# Editing a minibinder against a bacterial protein phosphatase

The starting design is an 89-residue helical minibinder that rests its second and third helices against a protein phosphatase from Alphaproteobacteria.

Target sequence: MIHMQESDLEVAENEKSVAVPVHEVTHADGRKTMLYVGNQAAACDADTLLALNITSTLNVSVNIIVPAMQLADGTHVRRANVGLIDGNGNPASYLAGAVLTLHGLLNQASPGKPHYPAHRYGNVLVNCRGGRSRSVTVLGLYMHLTAPDQWPTLASAIDHIRTLRGNAAHYPLQPMIEMAERLIDHGALAKLLEI

Starting design: SPFAPLERSLEEAKQAAQRYVDAVDEYGAGKPELLARLSADVERAAAVARDDFEQLILRGLNDEPEWQELKKQFVEARGRVAEARKRTQ

Modelled complex:
Amino acid sequence: MIHMQESDLEVAENEKSVAVPVHEVTHADGRKTMLYVGNQAAACDADTLLALNITSTLNVSVNIIVPAMQLADGTHVRRANVGLIDGNGNPASYLAGAVLTLHGLLNQASPGKPHYPAHRYGNVLVNCRGGRSRSVTVLGLYMHLTAPDQWPTLASAIDHIRTLRGNAAHYPLQPMIEMAERLIDHGALAKLLEI
Amino acid sequence: SPFAPLERSLEEAKQAAQRYVDAVDEYGAGKPELLARLSADVERAAAVARDDFEQLILRGLNDEPEWQELKKQFVEARGRVAEARKRTQ
């Protein structure tokens, strides 16, 4: 397996907020949600999250802490974390859990209570450190499993995200792809998303 | 200019925000149907501006100083509306 280092341009890019719209979900009630792929800097950038109406983030990097955040419009950003290793070493259940967590973020709002804030629907950012491998894999898998007419293979969803993001061809890393394909072949994750 | 659509939609969003803030300044919570209409206008205009921000991202223009400045103006307008909404509660 090839172990690739980040290029100097990629290292510099990690310092900038990167959040790219990759797939729109139209819900049964007509509500629309845009899914974004991006990096840690975007997940921590309140102004970008507000401008793009991102009200939830899913961090899929094991080594990243994404702090609590309130946007200028009063929105409390809902944070979910399913920390994946970039490459080998992830249990299949953790990649499946990231996909199910994303589905939950798209389909839940909370009215709040006097002692804790409401959460409103909005767009969702899936981030890892660079927005090139783990987050791309989670989104590609979700898009293929939930919109197979539009994304008939995992590769088609991942190619779309890679093109929009401008990532090098070796991203996402092959072990991430292989795990996602095993979950597709197994079939249980697709059935759980149907509920 | 590739920013012209966003400049227009952001100006509309800022004007909708100002109309809402002005109504709260004048009436407080005393005209709830007016405030509801103006609040809906604020959200519609914000959604149009958001679509324009997204299109500029897809064109790779979100690093430009113009995109960053327009984002700052949008955030400021959203904050003003949020503060005014608190005053009606």

On the binder's second helix, Glu54, Ile57 and Leu58 cover a patch around target Pro21 and Tyr36, while Arg50 and Phe53 meet target Asn53 and Ala51. The third helix runs along target Asp47, Leu50 and Ala51 toward the loop bearing target Asp73. Between these helices, binder Asp63 pairs with target Lys16.

Every structure here, and every gain, loss or tie, is computed rather than measured. Each candidate is built on and compared with the running best, initially the starting design.

## K71Y

Q: What happens when binder Lys71 becomes tyrosine?

A: K71Y is expected to hurt badly. From the third helix, lysine forms a salt bridge with target Asp45, hydrogen-bonds to Thr48 and lies against Asp47 and Ala51. The variant cannot be placed reliably, perhaps because a bulky neutral ring suits this acidic stretch poorly.

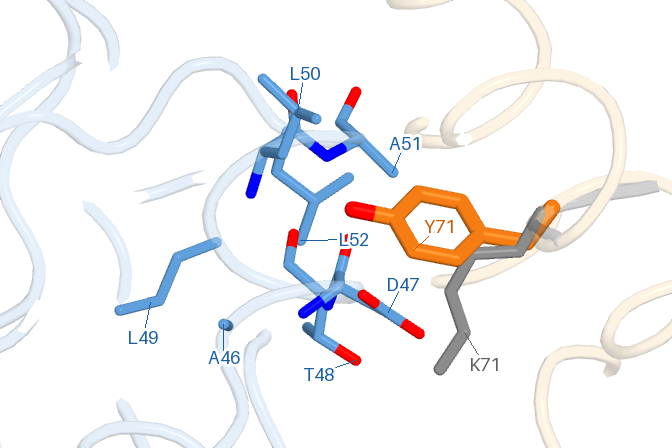
K71Y overlaid on the earlier pose near target Asp47, Thr48 and Ala51, with the old side chain gray, the new one orange and target residues blue. Each close-up shows one of several predicted models, with close polar atoms joined by dashes; the discussion ignores those that don't recur across predictions.

## R50H+F53G

Q: What about histidine and glycine on the binder's second helix?

A: R50H+F53G is expected to hurt severely. Arg50 and Phe53 originally touch target Asn53 and Ala51, and no dependable pose emerges without them. Glycine removes packing surface and may loosen the helix, but either edit could be responsible.

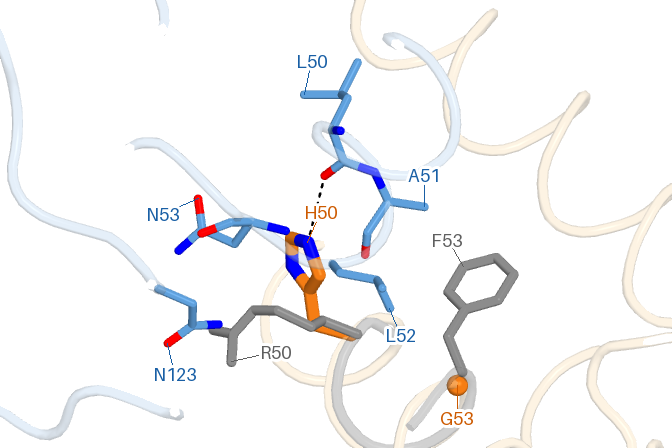
R50H+F53G beside target Leu50, Ala51, Leu52 and Asn53.

## F53W+D63S

Q: How does the binder take a larger ring at 53 with serine in its loop?

A: F53W+D63S is expected to hurt a great deal. Tryptophan keeps phenylalanine's contact with target Ala51, but binder Lys71 loses its own, and serine gives up the salt bridge to target Lys16. Crowding around Ala51 is one possible cause.

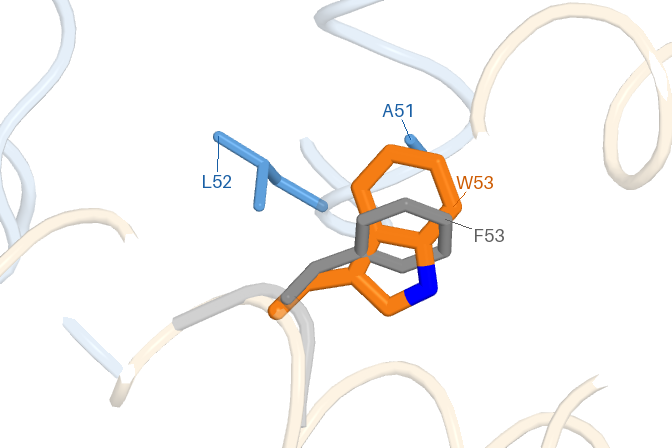
F53W beside target Ala51 and Leu52.

## F53V+A82D

Q: And valine at binder position 53, with aspartate at 82?

A: F53V+A82D is expected to hurt. Valine leaves target Ala51 and only grazes Leu52, while binder Ile57 loses target Pro21. On the third helix, Asp82 touches target Asp73 as alanine does, but brings like charges together. Thinner packing and repulsion may both contribute.

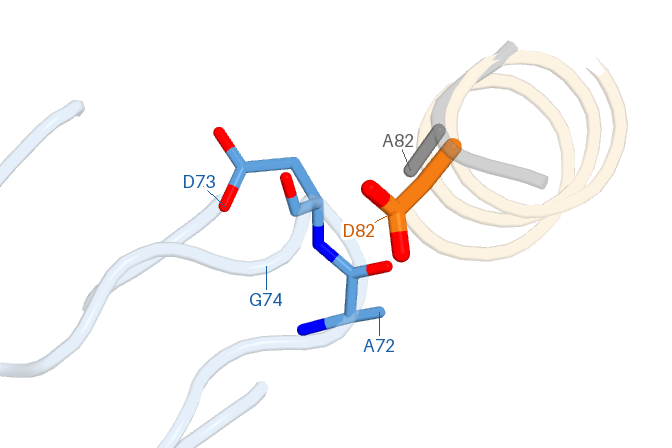
A82D beside target Ala72, Asp73 and Gly74.

## F74D

Q: What does aspartate do in place of binder Phe74?

A: F74D is expected to hurt sharply. The third-helix ring covers target Ala51, whereas the variant finds no convincing placement. Burying a charge against this nonpolar spot is probably costly.

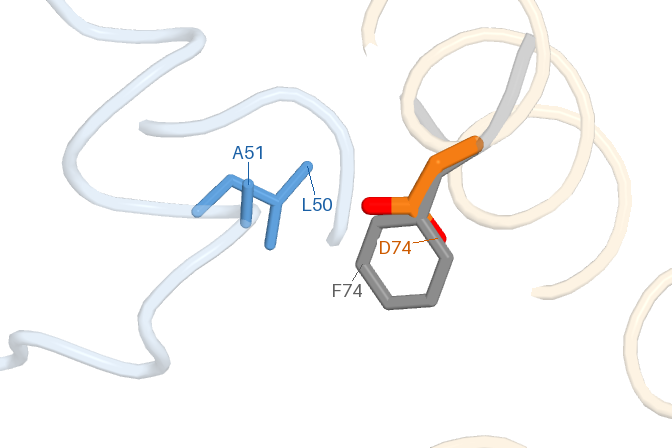
F74D overlaid on the earlier pose near target Leu50 and Ala51.

## E54H+F74Y

Q: How do histidine at binder position 54 and tyrosine at 74 fare?

A: Together, E54H+F74Y is expected to hurt greatly. His54 trades glutamate's hydrogen bond to target Tyr36 for contact with Pro21 and Met34. Tyr74 keeps target Ala51 and adds Leu50, while binder Ile57 loses target Val20. These modest shifts do not readily explain so large a drop.

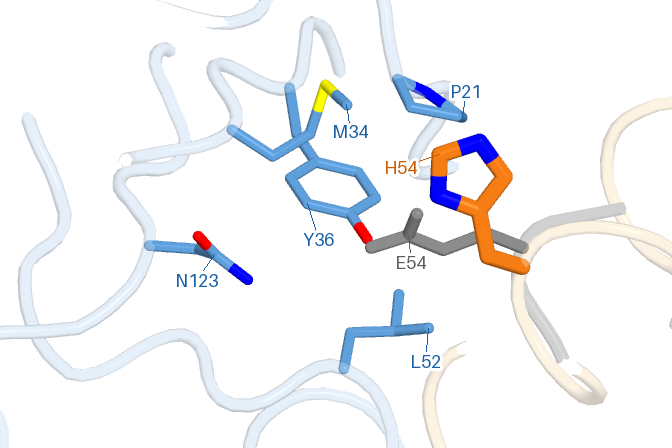
E54H among target Pro21, Met34 and Tyr36.

## E54I+R78D

Q: What if binder Glu54 turns hydrophobic and Arg78 reverses charge?

A: E54I+R78D is expected to hurt heavily. The binder adopts a different pose: position 54 leaves target Tyr36 for Asp8 and Leu9, and position 78 leaves target Leu50 and its salt bridge with Asp73 to skim Ala168 and Ala169. Repulsion from Asp73 may encourage the move.

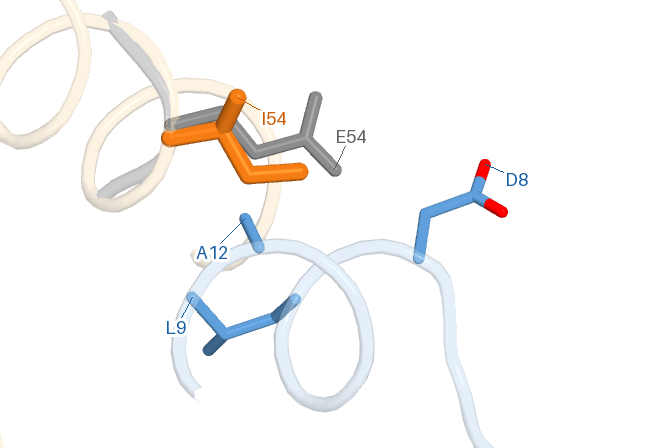
E54I near target Asp8, Leu9 and Ala12, with the old binder overlaid on the new pose.

## E76R+A82H

Q: What do arginine and histidine do on the binder's third helix?

A: E76R+A82H is expected to help, and becomes the running best. Where Ala82 simply touches target Asp73, histidine also hydrogen-bonds to its backbone and reaches target Gly74. Binder position 76 has no lasting contact before or after, so histidine seems the likelier contributor, though neither edit is tested alone.

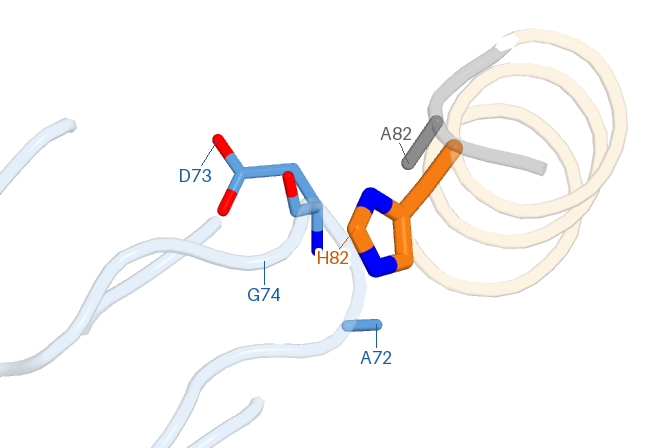
A82H beside target Ala72, Asp73 and Gly74.

## G79M

Q: Does a long side chain matter at binder Gly79?

A: G79M is expected to make little difference, and is not kept. Like glycine, methionine only brushes target Ala72, suggesting that this third-helix site lies at the interface's edge.

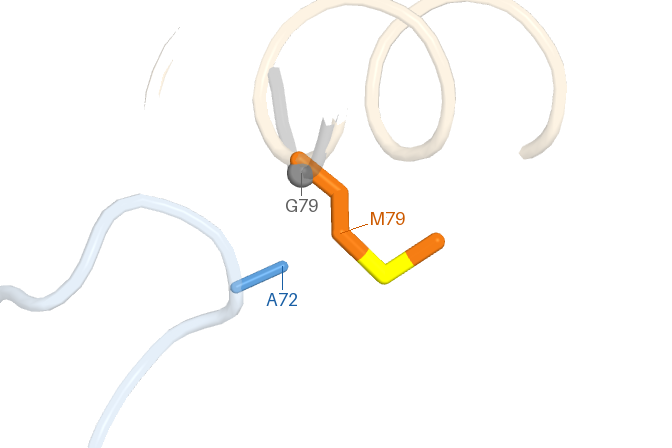
G79M beside target Ala72.

## R78M

Q: What follows when binder Arg78 becomes methionine?

A: R78M is expected to help, and joins the running best. Methionine gives up the salt bridge to target Asp73 but stays against Leu50, whose backbone gains a hydrogen bond from binder Arg50. A flexible nonpolar chain plausibly suits that leucine, and the new bond may add to the benefit.

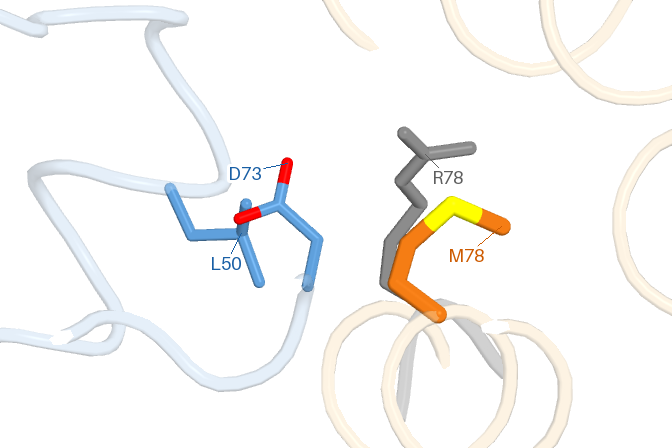
R78M beside target Leu50 and Asp73.

## D63W

Q: How does tryptophan fare in the binder's loop?

A: D63W is expected to be roughly neutral, so Asp63 stays. The salt bridge to target Lys16 gives way to packing along Lys16, Ser17 and Val18, and binder Glu54 gains packing against target Tyr36. The added surface may offset the lost charge pair.

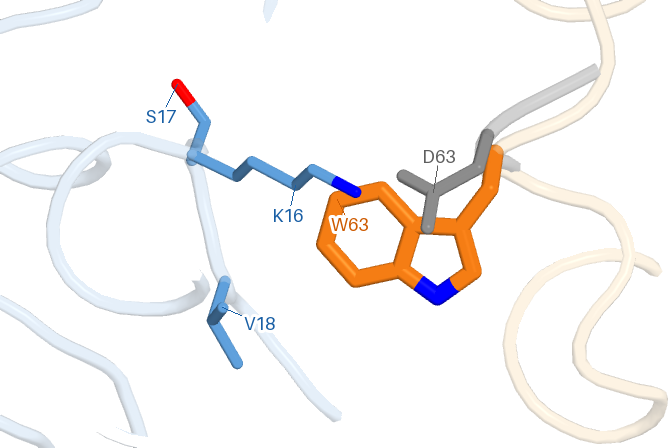
D63W beside target Lys16, Ser17 and Val18.

## K71N+F74W

Q: What comes of shortening binder Lys71 while enlarging Phe74?

A: K71N+F74W is expected to hurt badly. The original pair spans the target from Asp45 to Ala51, while the new pair yields no trustworthy pose. Asparagine may lack the reach and charge, and tryptophan may crowd target Leu50 and Ala51.

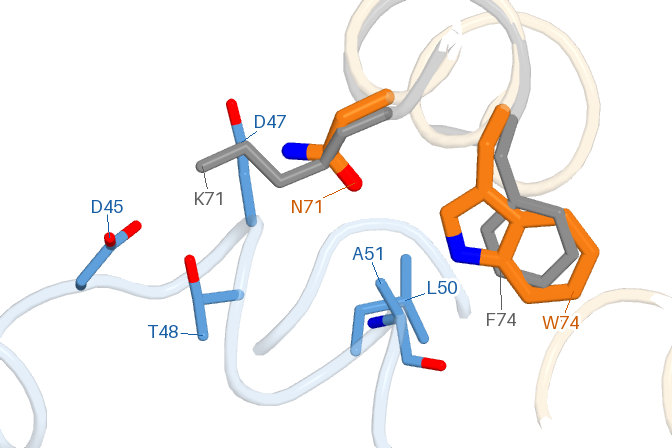
K71N+F74W overlaid on the earlier pose near target Asp45, Asp47, Thr48, Leu50 and Ala51.

## R50L+V75K

Q: What about leucine at binder position 50 and lysine at 75?

A: R50L+V75K is expected to hurt severely. In the running best, Arg50 bonds to the backbone of target Leu50 and pairs with Asp73, while binder Val75 rests against target Asp47 and Leu50. The variant's placement is uncertain. Leucine's side chain cannot make those polar links, and lysine may fit valine's space poorly.

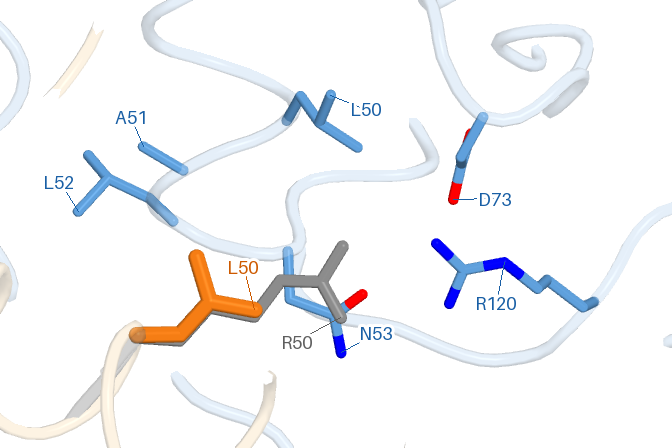
R50L overlaid on the earlier pose near target Leu50, Asn53, Asp73 and Arg120.

## E54D+G79N

Q: How does a shorter acid at binder position 54 combine with asparagine at 79?

A: E54D+G79N is expected to hurt greatly. Glu54 reaches target Pro21, Met34 and Tyr36, and binder Gly79 grazes target Ala72, but neither replacement holds a contact. Binder Arg50 also loses its bond to target Leu50 and its proximity to Arg120, suggesting a disturbance beyond the edited sites.

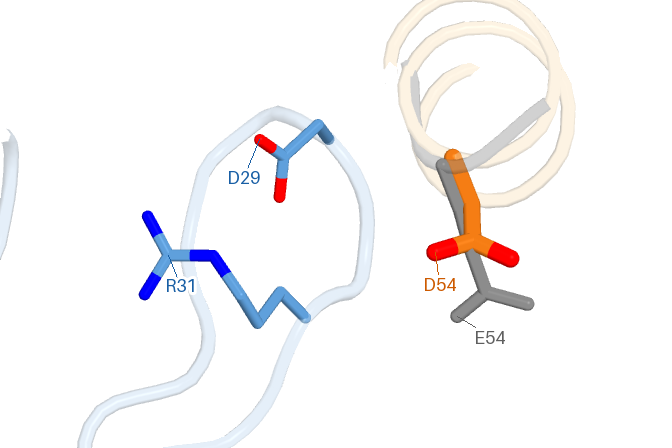
E54D with target Asp29 and Arg31, the old binder overlaid on the new pose.

## R50Q+W67Y

Q: What happens with glutamine at binder position 50 and tyrosine at 67?

A: R50Q+W67Y is expected to help, and both edits carry forward. Glutamine keeps the bond to target Leu50's backbone and the contact with Asn53, and adds Ala51. It drops the salt bridge to target Asp73, but may relieve repulsion from target Arg120. On the third helix, Tyr67 lightly meets target Leu52, where tryptophan has no stable contact. Binder Glu54 gains packing against target Tyr36, and binder Lys71 loses its salt bridge to target Asp45. Neither edit can be credited alone.

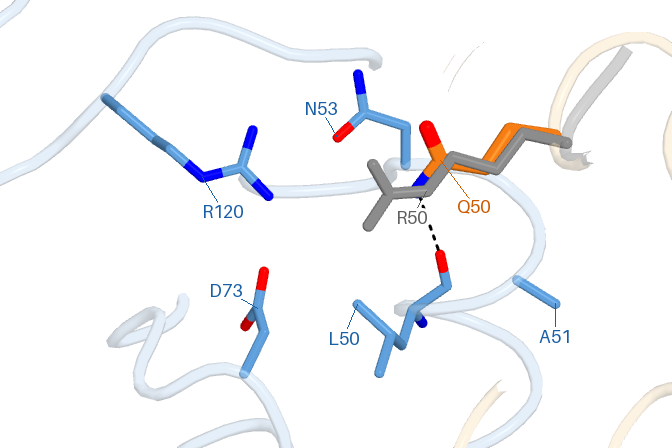
R50Q among target Leu50, Ala51, Asn53, Asp73 and Arg120.

## E54A+F74L

Q: What does trimming binder Glu54 and Phe74 do?

A: E54A+F74L is expected to leave things about level, and is not adopted. Alanine loses the hydrogen bond to target Tyr36 and only skims that patch, while leucine loosens contact with target Leu50 and Ala51. Binder Leu58 gains target Leu164, which may compensate, though the contacts do not fully explain the tie.

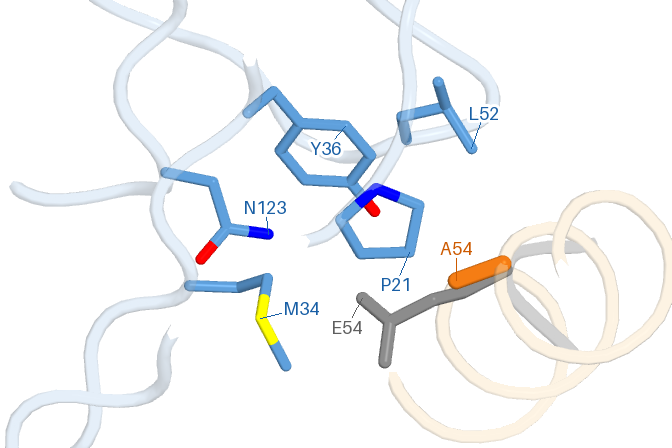
E54A among target Pro21, Met34, Tyr36 and Leu52.

## E54Q+K71E

Q: What if binder Glu54 loses its charge and Lys71 turns acidic?

A: E54Q+K71E is expected to hurt sharply. The original residues hydrogen-bond to target Tyr36 and Thr48 respectively, but the variant has no reliable pose. Repulsion between binder Glu71 and target Asp45 and Asp47 is plausible, although glutamine may contribute.

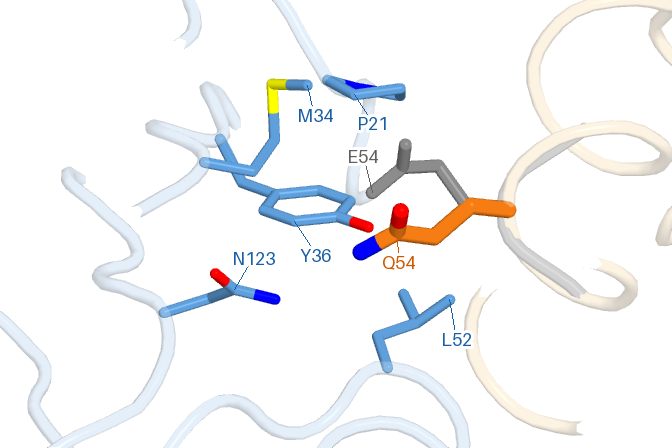
E54Q overlaid on the earlier pose near target Pro21, Met34 and Tyr36.

## I57V+K71R

Q: How do valine at binder position 57 and arginine at 71 fare?

A: Although chemically conservative, I57V+K71R is expected to hurt a great deal. Ile57 sits against target Pro21 and Leu52, and binder Lys71 against target Asp47, Thr48 and Ala51. The edited binder cannot be positioned with confidence. Valine may leave a gap, or arginine's broad tip may not fit.

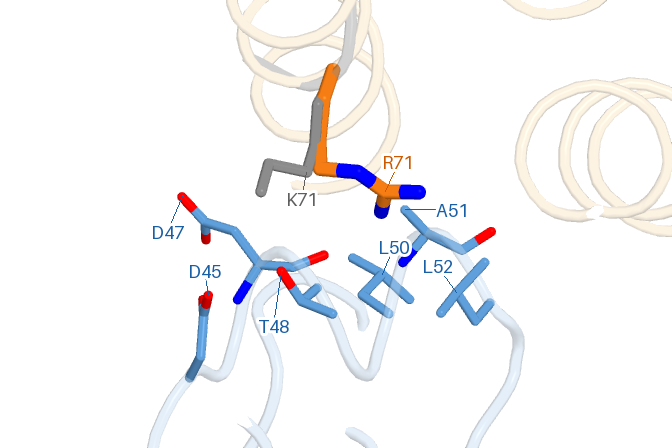
K71R overlaid on the earlier pose near target Asp45, Asp47, Thr48 and Ala51.

## R50Q+W67Y+E76R+R78M+A82H

The overall best carries these five edits. It is predicted to be far better than the start, with a confidently modelled interface.

Final design: SPFAPLERSLEEAKQAAQRYVDAVDEYGAGKPELLARLSADVERAAAVAQDDFEQLILRGLNDEPEYQELKKQFVRAMGRVHEARKRTQ

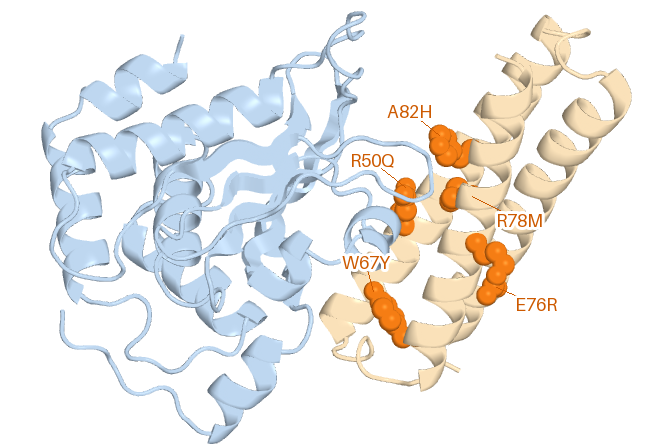
The whole final complex, with the target pale blue, the binder pale orange and side chains that differ from the start as orange spheres.

## What this target wants

The predictions favor nonpolar cover over target Pro21, Leu50, Ala51 and Leu52, supplied by binder Phe53, Ile57, Leu58, Phe74, Val75 and Met78. Around that core, they favor lysine at binder position 71, a neutral hydrogen-bond donor at 50 and histidine at 82, though the last two each arrive with a partner edit.

Individual salt bridges appear negotiable: those from binder positions 50, 63, 71 and 78 each disappear in a candidate that ties or improves. Binder Glu54 fits the patch around target Tyr36, yet the tie with E54A+F74L suggests that its hydrogen bond is dispensable and that leucine can serve at 74. Binder positions 63 and 79 tolerate tryptophan and methionine, respectively, without gain.

The clearest things to avoid are an acid at binder position 74 and replacing Lys71, since every candidate that does so is expected to hurt badly. Changes to Phe53, a shorter side chain at 57, lysine at 75 and acids facing target Asp73 also look unfavorable, though that evidence comes only from paired edits.